Substitutions in an antibody Fv modelled against an Acinetobacter DUF2283 protein

The starting design was an antibody Fv that sat across the strands and neighbouring loops of its target, a DUF2283 domain-containing protein from Acinetobacter. All structures and effects described here are predictions from a structural model, plausible but untested by experiment.

Target sequence: MNIIYRNDTDKVIRVFIEPSTDEFFLNKNDEIKIVCNSLESISEISHTYNNESIIIWLPRSTKGTVFINDVHVESLTESRYW

Starting design: VH: QVQLQESGPGLVKPSQTLSLTCSFSGFSMDDIFAAVGWIRQPSGKGLEWLAHIYRWDIPSYNPSLKSRLTISKDTSKNQVSLKITSVTAADTAVYFCAHTDRLRPEKLYWGQGTLVTVSS VL: DIQMTQSTSSLSASVGDRVTITCRASQSLSLGLNWYQQKPGKAVKLLIYHVSNLQSGVPSRFSGSGSGTDYTLTISSLQQEDFATYFCQQVYTPPFTFGQGTKLEIK

A model of the two together, with the target as the first chain:
């Protein structure tokens, strides 16, 4: 499953992935993609939105590969069992 | 109101394990964004980030030191501990603990530091 | 690891001077940069968080700016109490590396 978020605002939006404790900064027009092959439904994911941040809540034991603007970035979501 | 105080052995012999404790008040490690971490400063040198630990008891370590570092917390005592194994003279430094909050970056507080000397 | 470089290790200035301290990152940090003040015998003090936000209780003569890989701390009119060592830190991705510091001394 591919999960994609894009910052269309004029401000930097911080993206937190939990429980892995990852944090990313999205500048205007940045796109983050999280590839989670173990997820079967979008209903397994919840979100908390704040004025300048988004918290993505993944199920425990969910690994994911993170890309920013189609470039792979190292992440705790990929490298650890949560 | 946030206070952090480091305590450590002062002097450690080479090859031994260095143990440090950070005692804190004025915040809770039950907040998912709250962290306590460790930074060190060798004499006359820059600052080196060592580790952070969050609510989940899952640590983040400086990769260059990861094989020698262990960070843990005891929430009931408001304490965070750091161990560094197999110390050498290069581990001589002032050690600081710090509280951070990932969601509220202005909530960032340092302890006063404790000097640890590694000497025969 | 992101390398943080403060190319000037020591800077001499007089009270009343405008002082600029620079910090360069090996990759873009977005907002992920803090500035600290360190004086002997005192706790390290957060001055600026996320590039340009002034910490509560820090005098307004301090300001931060920058984007991408190049960041600056500016003291608009240097005071006696401002003679200290200043560090930048990237808070973008672990390990959260520091610049080597810039010591600001009385000329």
């Amino acid at each position: 499953m591919n999960i994609i978020y894009r910052n269309d605002t004029d401000k930097v939006i911080r993206v937190f992935i939990e429980p892995s404790t990852d944090e990313f900064f999205l500048n205007k027009n940045d796109e983050i993609k999280i590839v989670c092959n173990s997820l079967e439904s979008i209903s397994e994911i919840s979100h908390t939105y704040n004025n300048e941040s988004i918290i993505i809540w993944l199920p425990r034991s969910t690994k994911g590969t993170v890309f920013i603007n189609d470039v792979h970035v190292e992440s705790l979501t990929e490298s650890r069992y949560w | 109101q946030v206070q952090l105080q480091e305590s450590g052995p002062g002097l450690v012999k080479p090859s031994q394990t260095l143990s440090l404790t950070c005692s804190f008040s004025g915040f809770s490690m039950d907040d998912i964004f709250a962290a306590v971490g460790w930074i060190r400063q060798p004499s006359g040198k820059g600052l080196e980030w060592l580790a952070h630990i969050y609510r989940w008891d899952i640590p983040s370590y400086n990769p260059s030191l990861k094989s020698r570092l262990t960070i843990s917390k005891d929430t009931s005592k408001n304490q965070v501990s750091l161990k560094i194994t197999s110390v050498t003279a290069a581990d001589t430094a002032v050690y600081f603990c710090a509280h951070t909050d990932r969601l509220r970056p202005e909530k960032l507080y340092w302890g006063q530091g404790t000097l640890v000397t590694v000497s025969s | 690891d992101i390398q943080m470089t403060q190319s000037t290790s020591s800077l001499s200035a007089s009270v009343g001077d405008r002082v600029t301290i620079t910090c360069r990152a090996s990759q873009s940090l977005s907002l992920g940069l803090n500035w600290y003040q360190q004086k002997p015998g005192k706790a390290v003090k957060l001055l600026i968080y996320h590039v340009s936000n002034l910490q509560s209780g820090v005098p307004s003569r301090f300001s931060g700016s920058g984007s991408g890989t190049d960041y600056t701390l500016t003291i608009s009119s240097l005071q006696q109490e401002d003679f200290a060592t200043y560090f930048c830190q990237q808070v973008y991705t672990p390990p959260f590396t520091f610049g080597q510091g810039t010591k600001l001394e009385i000329k």

Numbering is sequential along each chain, and binder residues are marked VH or VL. VH R102 and L103 in CDR-H3 made backbone hydrogen bonds to target R14, while VH I32 and F33 covered target W57, F16 and I55. CDR-H2 reached target T21, R80 and W82, and VL S30, L31, H50 and Y92 gathered around target F25. Each design was compared with the template, the best design up to that point.

VH L103G removed the side chain of a CDR-H3 leucine whose backbone bonded to target R14. It was evaluated for its effect on binding, and the prediction was strongly unfavorable. The Fv could no longer be placed reliably. Glycine can form the same backbone bond, so lost bulk or added loop flexibility was the likelier cause.

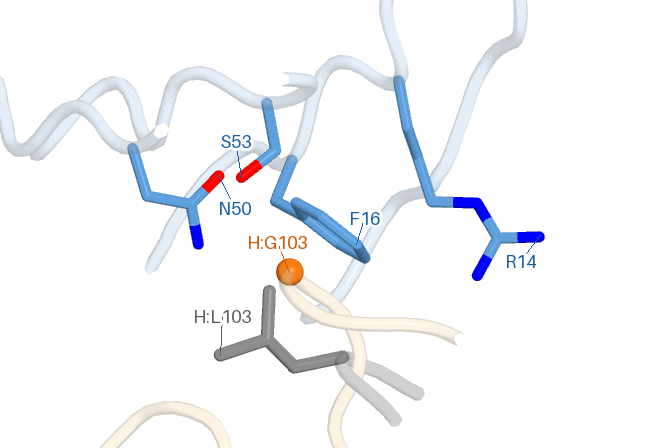
VH L103G near target R14, F16, N50 and S53, with the old side chain gray, the new one orange and target residues blue. The close-ups each come from a single predicted structure, whose polar contacts are dashed; a bond that most other predictions lack is treated as absent in the text.

VL Y92L put leucine in place of the CDR-L3 tyrosine lying against target F25. What it produced was much weaker predicted binding. No dependable arrangement of the complex emerged, suggesting that a branched aliphatic group could not replace packing between aromatic rings.

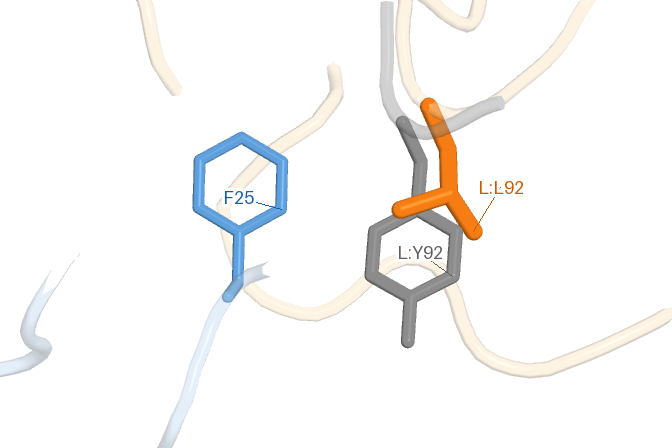
VL Y92L beside target F25.

VL S30K replaced a CDR-L1 serine that touched target F25 and hydrogen-bonded to target N27. For this substitution, modelled binding was far lower. The docking became uncertain, perhaps because a long, charged side chain fitted poorly where a short hydroxyl-bearing one had sat.

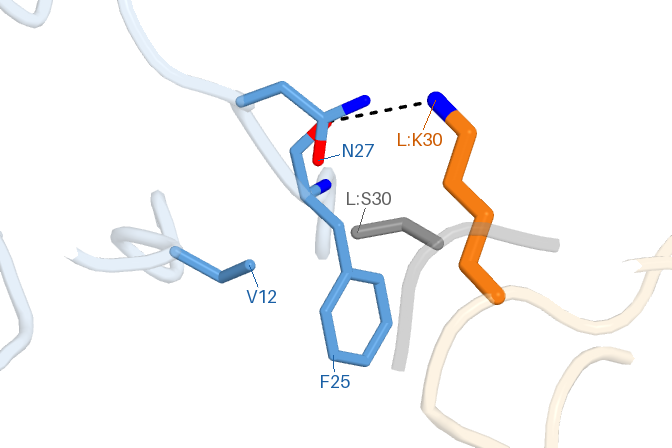
VL S30K with target V12, F25 and N27.

VL L31T exchanged the CDR-L1 leucine resting on target V12 and F25 for threonine. Its computed effect on binding was very unfavorable. The model settled on no clear placement, and the shorter, more polar threonine probably covered this hydrophobic patch inadequately.

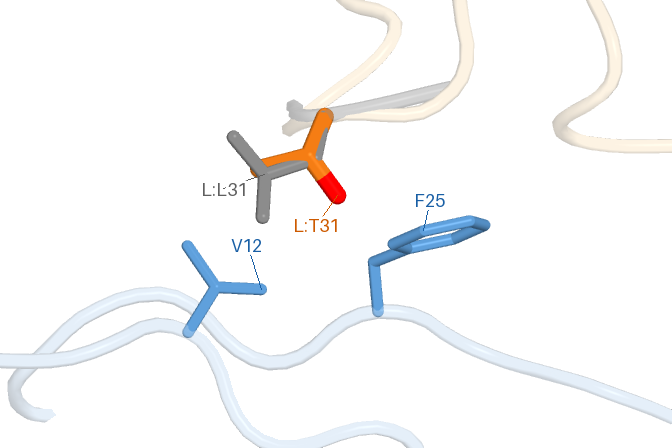
VL L31T, superimposed on the template's pose, with target V12 and F25.

VH I58V trimmed one carbon from a CDR-H2 isoleucine in contact with target W82. The result was tighter predicted binding, and this design became the template. Valine lay against both target R80 and W82, and VH W56 gained a hydrogen bond to the backbone of target P19. The smaller side chain may have let the loop settle closer.

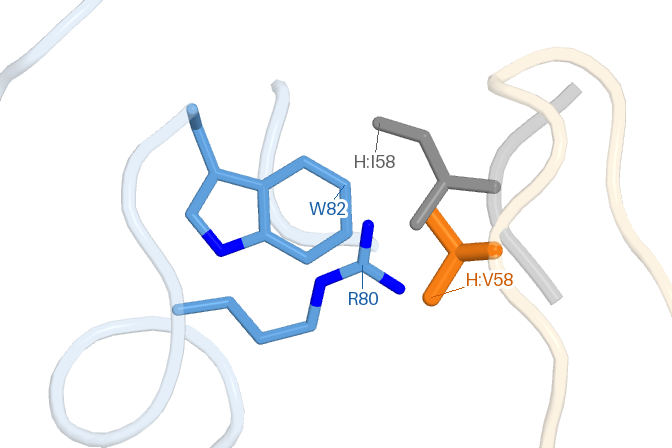
VH I58V beside target R80 and W82.

VH R102E reversed the charge of a CDR-H3 arginine that formed a salt bridge with target E18, touched target T21 and hydrogen-bonded to its backbone, and bonded through its own backbone to target R14. Expected binding was far lower. The complex lacked a well-defined geometry, plausibly because attraction to target E18 had become repulsion.

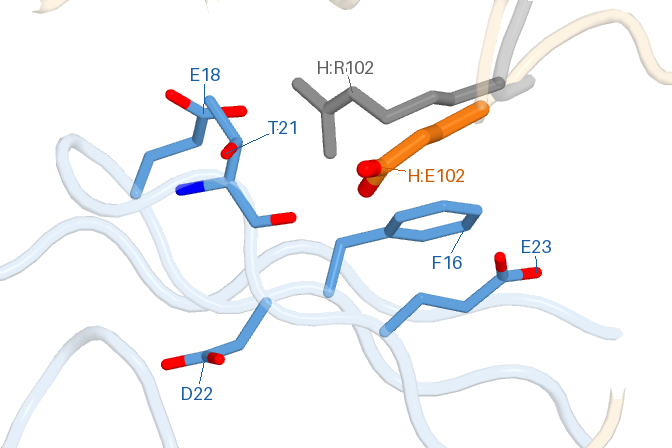
VH R102E among target F16, E18, T21, D22 and E23.

VH L103W enlarged the leucine that, in this template, touched target F16 as well as bonding to target R14. When its effect on binding was computed, the call was unfavorable. Tryptophan kept both contacts and reached target N50, S53 and I55, but VH F33 lost its contact with target F16. The indole may have gained surface by displacing a useful neighbour.

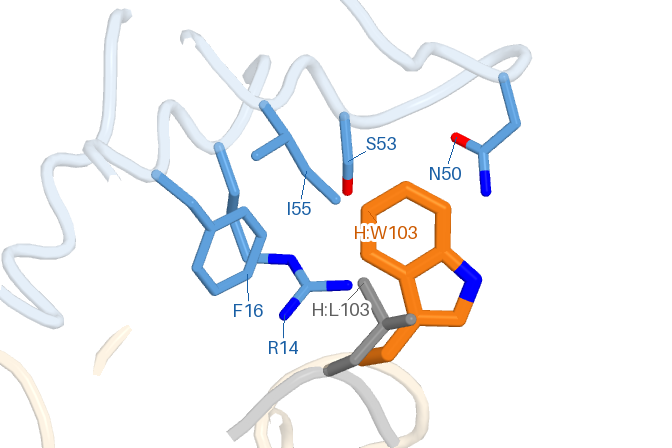
VH L103W with target R14, F16, N50, S53 and I55.

VL Y92G removed the tyrosine side chain that met target F25. This produced much weaker binding in the model. The position of the Fv was unresolved, as it had been with leucine, and both results pointed to a need for the aromatic side chain.

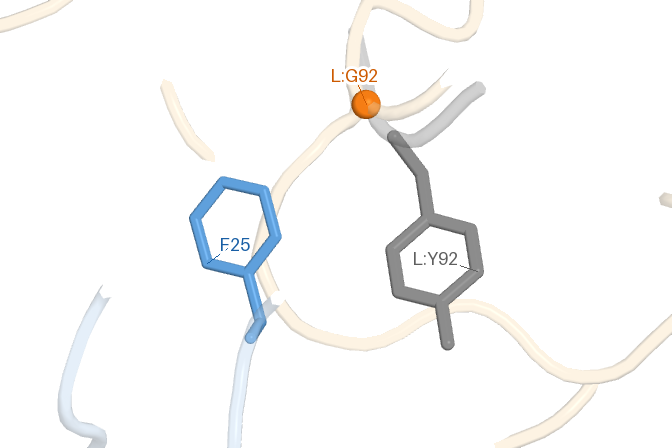
VL Y92G next to target F25.

VH R102Q placed a neutral amide where arginine had engaged target R14, E18 and T21. For this design, predicted binding was far lower. No trustworthy placement was found. Since glutamine carries no negative charge, repulsion alone could not explain both results at this position, and arginine's positive charge and reach probably mattered in themselves.

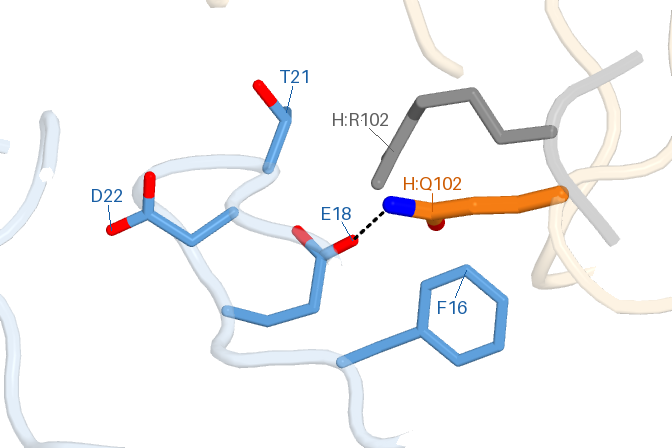
VH R102Q with target F16, E18, T21 and D22.

VH I32K introduced lysine where a CDR-H1 isoleucine leaned on target W57. The predicted effect on binding was unfavorable. Lysine found no lasting partner, VH F33 parted from target F16, and VH W56 lost its bond to target P19. Hydrophobic contact with the target's indole may have helped to position these neighbours.

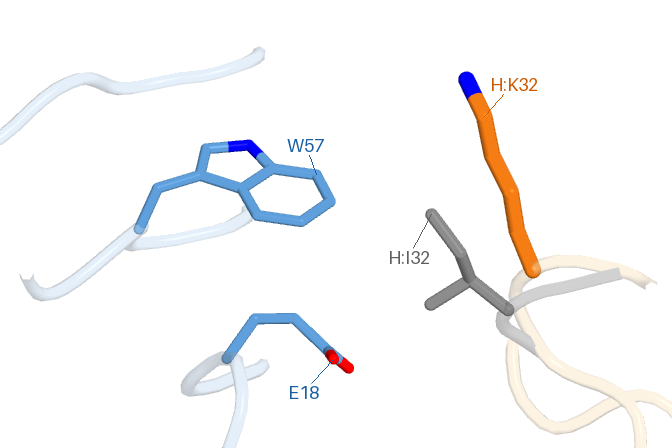
VH I32K near target E18 and W57.

VH V58F set an aromatic ring in place of the valine touching target R80 and W82. What it produced was weaker computed binding. Phenylalanine still met target W82, but a backbone hydrogen bond replaced the packing against target R80. Valine had now outranked two larger residues, suggesting that room here was limited.

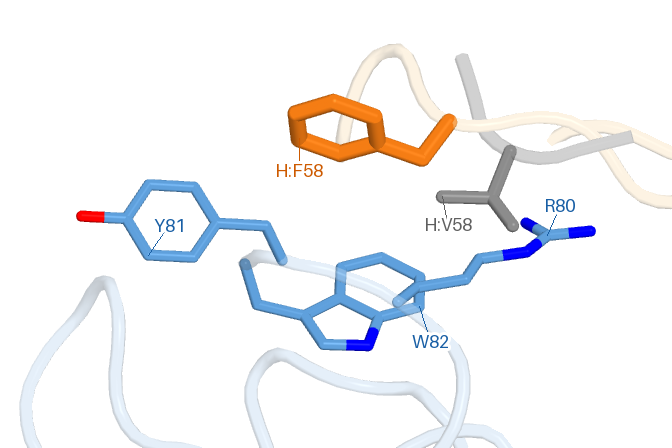
VH V58F with target R80, Y81 and W82.

VH S60L changed a CDR-H2 serine that had no consistent contact with the target. For this substitution, modelled binding was higher, and it joined VH I58V in the template. Leucine grazed target R80 and the helical target residue L76, while VH R102 lost its hydrogen bond to the backbone of target T21. Added hydrophobic contact may have helped, although so light a touch explained the gain only in part.

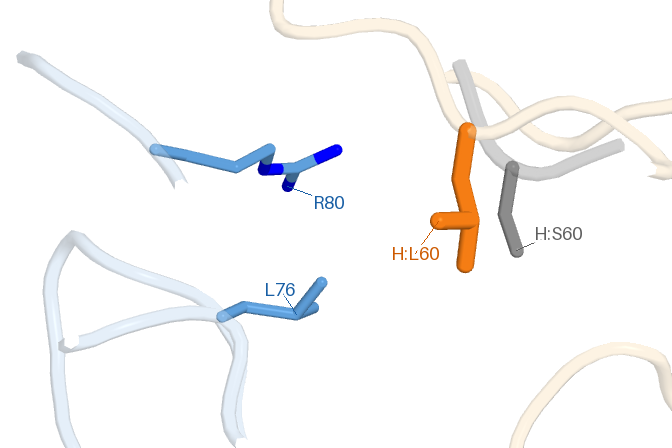
VH S60L near target L76 and R80.

VH P59W replaced the adjacent proline, whose backbone hydrogen-bonded to target R80. It was evaluated for its effect on binding, and the prediction was favorable, so it was carried forward. The backbone bond persisted and VH V58 gained contact with target T21, but the tryptophan side chain added no target contact of its own. The benefit may have come indirectly, through the shape of the loop.

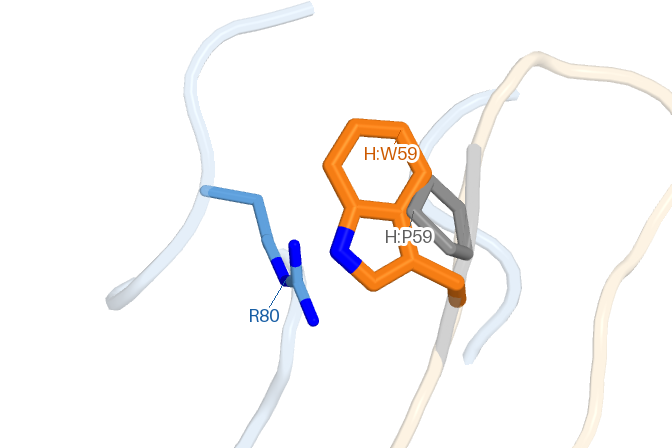
VH P59W beside target R80.

VL L31F swapped the leucine on target V12 and F25 for a larger, aromatic residue. It yielded weaker predicted binding. Phenylalanine touched the same partners, so the contacts did not explain the decline. Taken with the threonine result, it suggested that leucine's shape mattered along with its hydrophobicity.

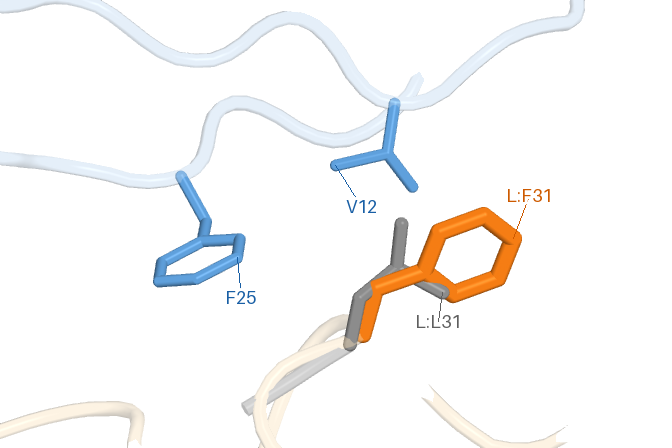
VL L31F with target V12 and F25.

VL S30R put arginine in place of the serine that contacted target F25 and hydrogen-bonded to target N27. For this design, computed binding was far lower. Arginine touched both residues, bonded to the backbone of target F25 and formed a salt bridge with target D30, but the hydrogen bond to target N27 was gone. As with lysine, a long cationic side chain seemed ill suited to the site, despite its new contacts.

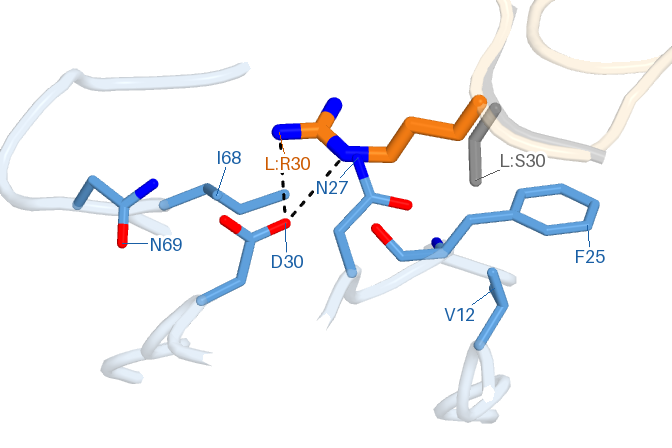
VL S30R with target V12, F25, N27 and D30.

The best design overall combined VH I58V, P59W and S60L, all in CDR-H2. Its predicted binding ranked far above that of the starting design, and its interface was modelled with confidence.

Final design: VH: QVQLQESGPGLVKPSQTLSLTCSFSGFSMDDIFAAVGWIRQPSGKGLEWLAHIYRWDVWLYNPSLKSRLTISKDTSKNQVSLKITSVTAADTAVYFCAHTDRLRPEKLYWGQGTLVTVSS VL: DIQMTQSTSSLSASVGDRVTITCRASQSLSLGLNWYQQKPGKAVKLLIYHVSNLQSGVPSRFSGSGSGTDYTLTISSLQQEDFATYFCQQVYTPPFTFGQGTKLEIK

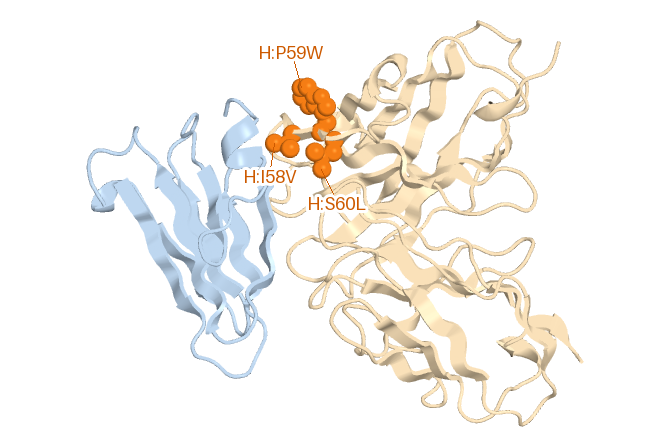
The whole final complex, with the target pale blue, the binder pale orange and the side chains of VH I58V, P59W and S60L as orange spheres.

The predictions favored a binder that held target R14 through the CDR-H3 backbone, with arginine at VH 102 to pair with target E18 and a medium-sized hydrophobic residue, leucine, at VH 103 against target F16. Hydrophobic VH I32 suited target W57, alongside VH F33 on target F16 and I55. Around target F25, they favored a small hydrogen-bonding serine at VL 30, an aliphatic leucine at VL 31 and an aromatic tyrosine at VL 92. In CDR-H2, they preferred compact valine at VH 58 against target T21 and W82, tryptophan over proline at VH 59 with the backbone bond to target R80 intact, and leucine at VH 60 on target L76.

They disfavored losing the positive charge at VH 102, glycine at VH 103, loss of the ring at VL 92, threonine at VL 31, and long cationic side chains at VL 30 or VH 32. Bulky aromatics at VH 58, VH 103 and VL 31 also lowered predicted binding, even when, as at VH 103, they touched more of the target.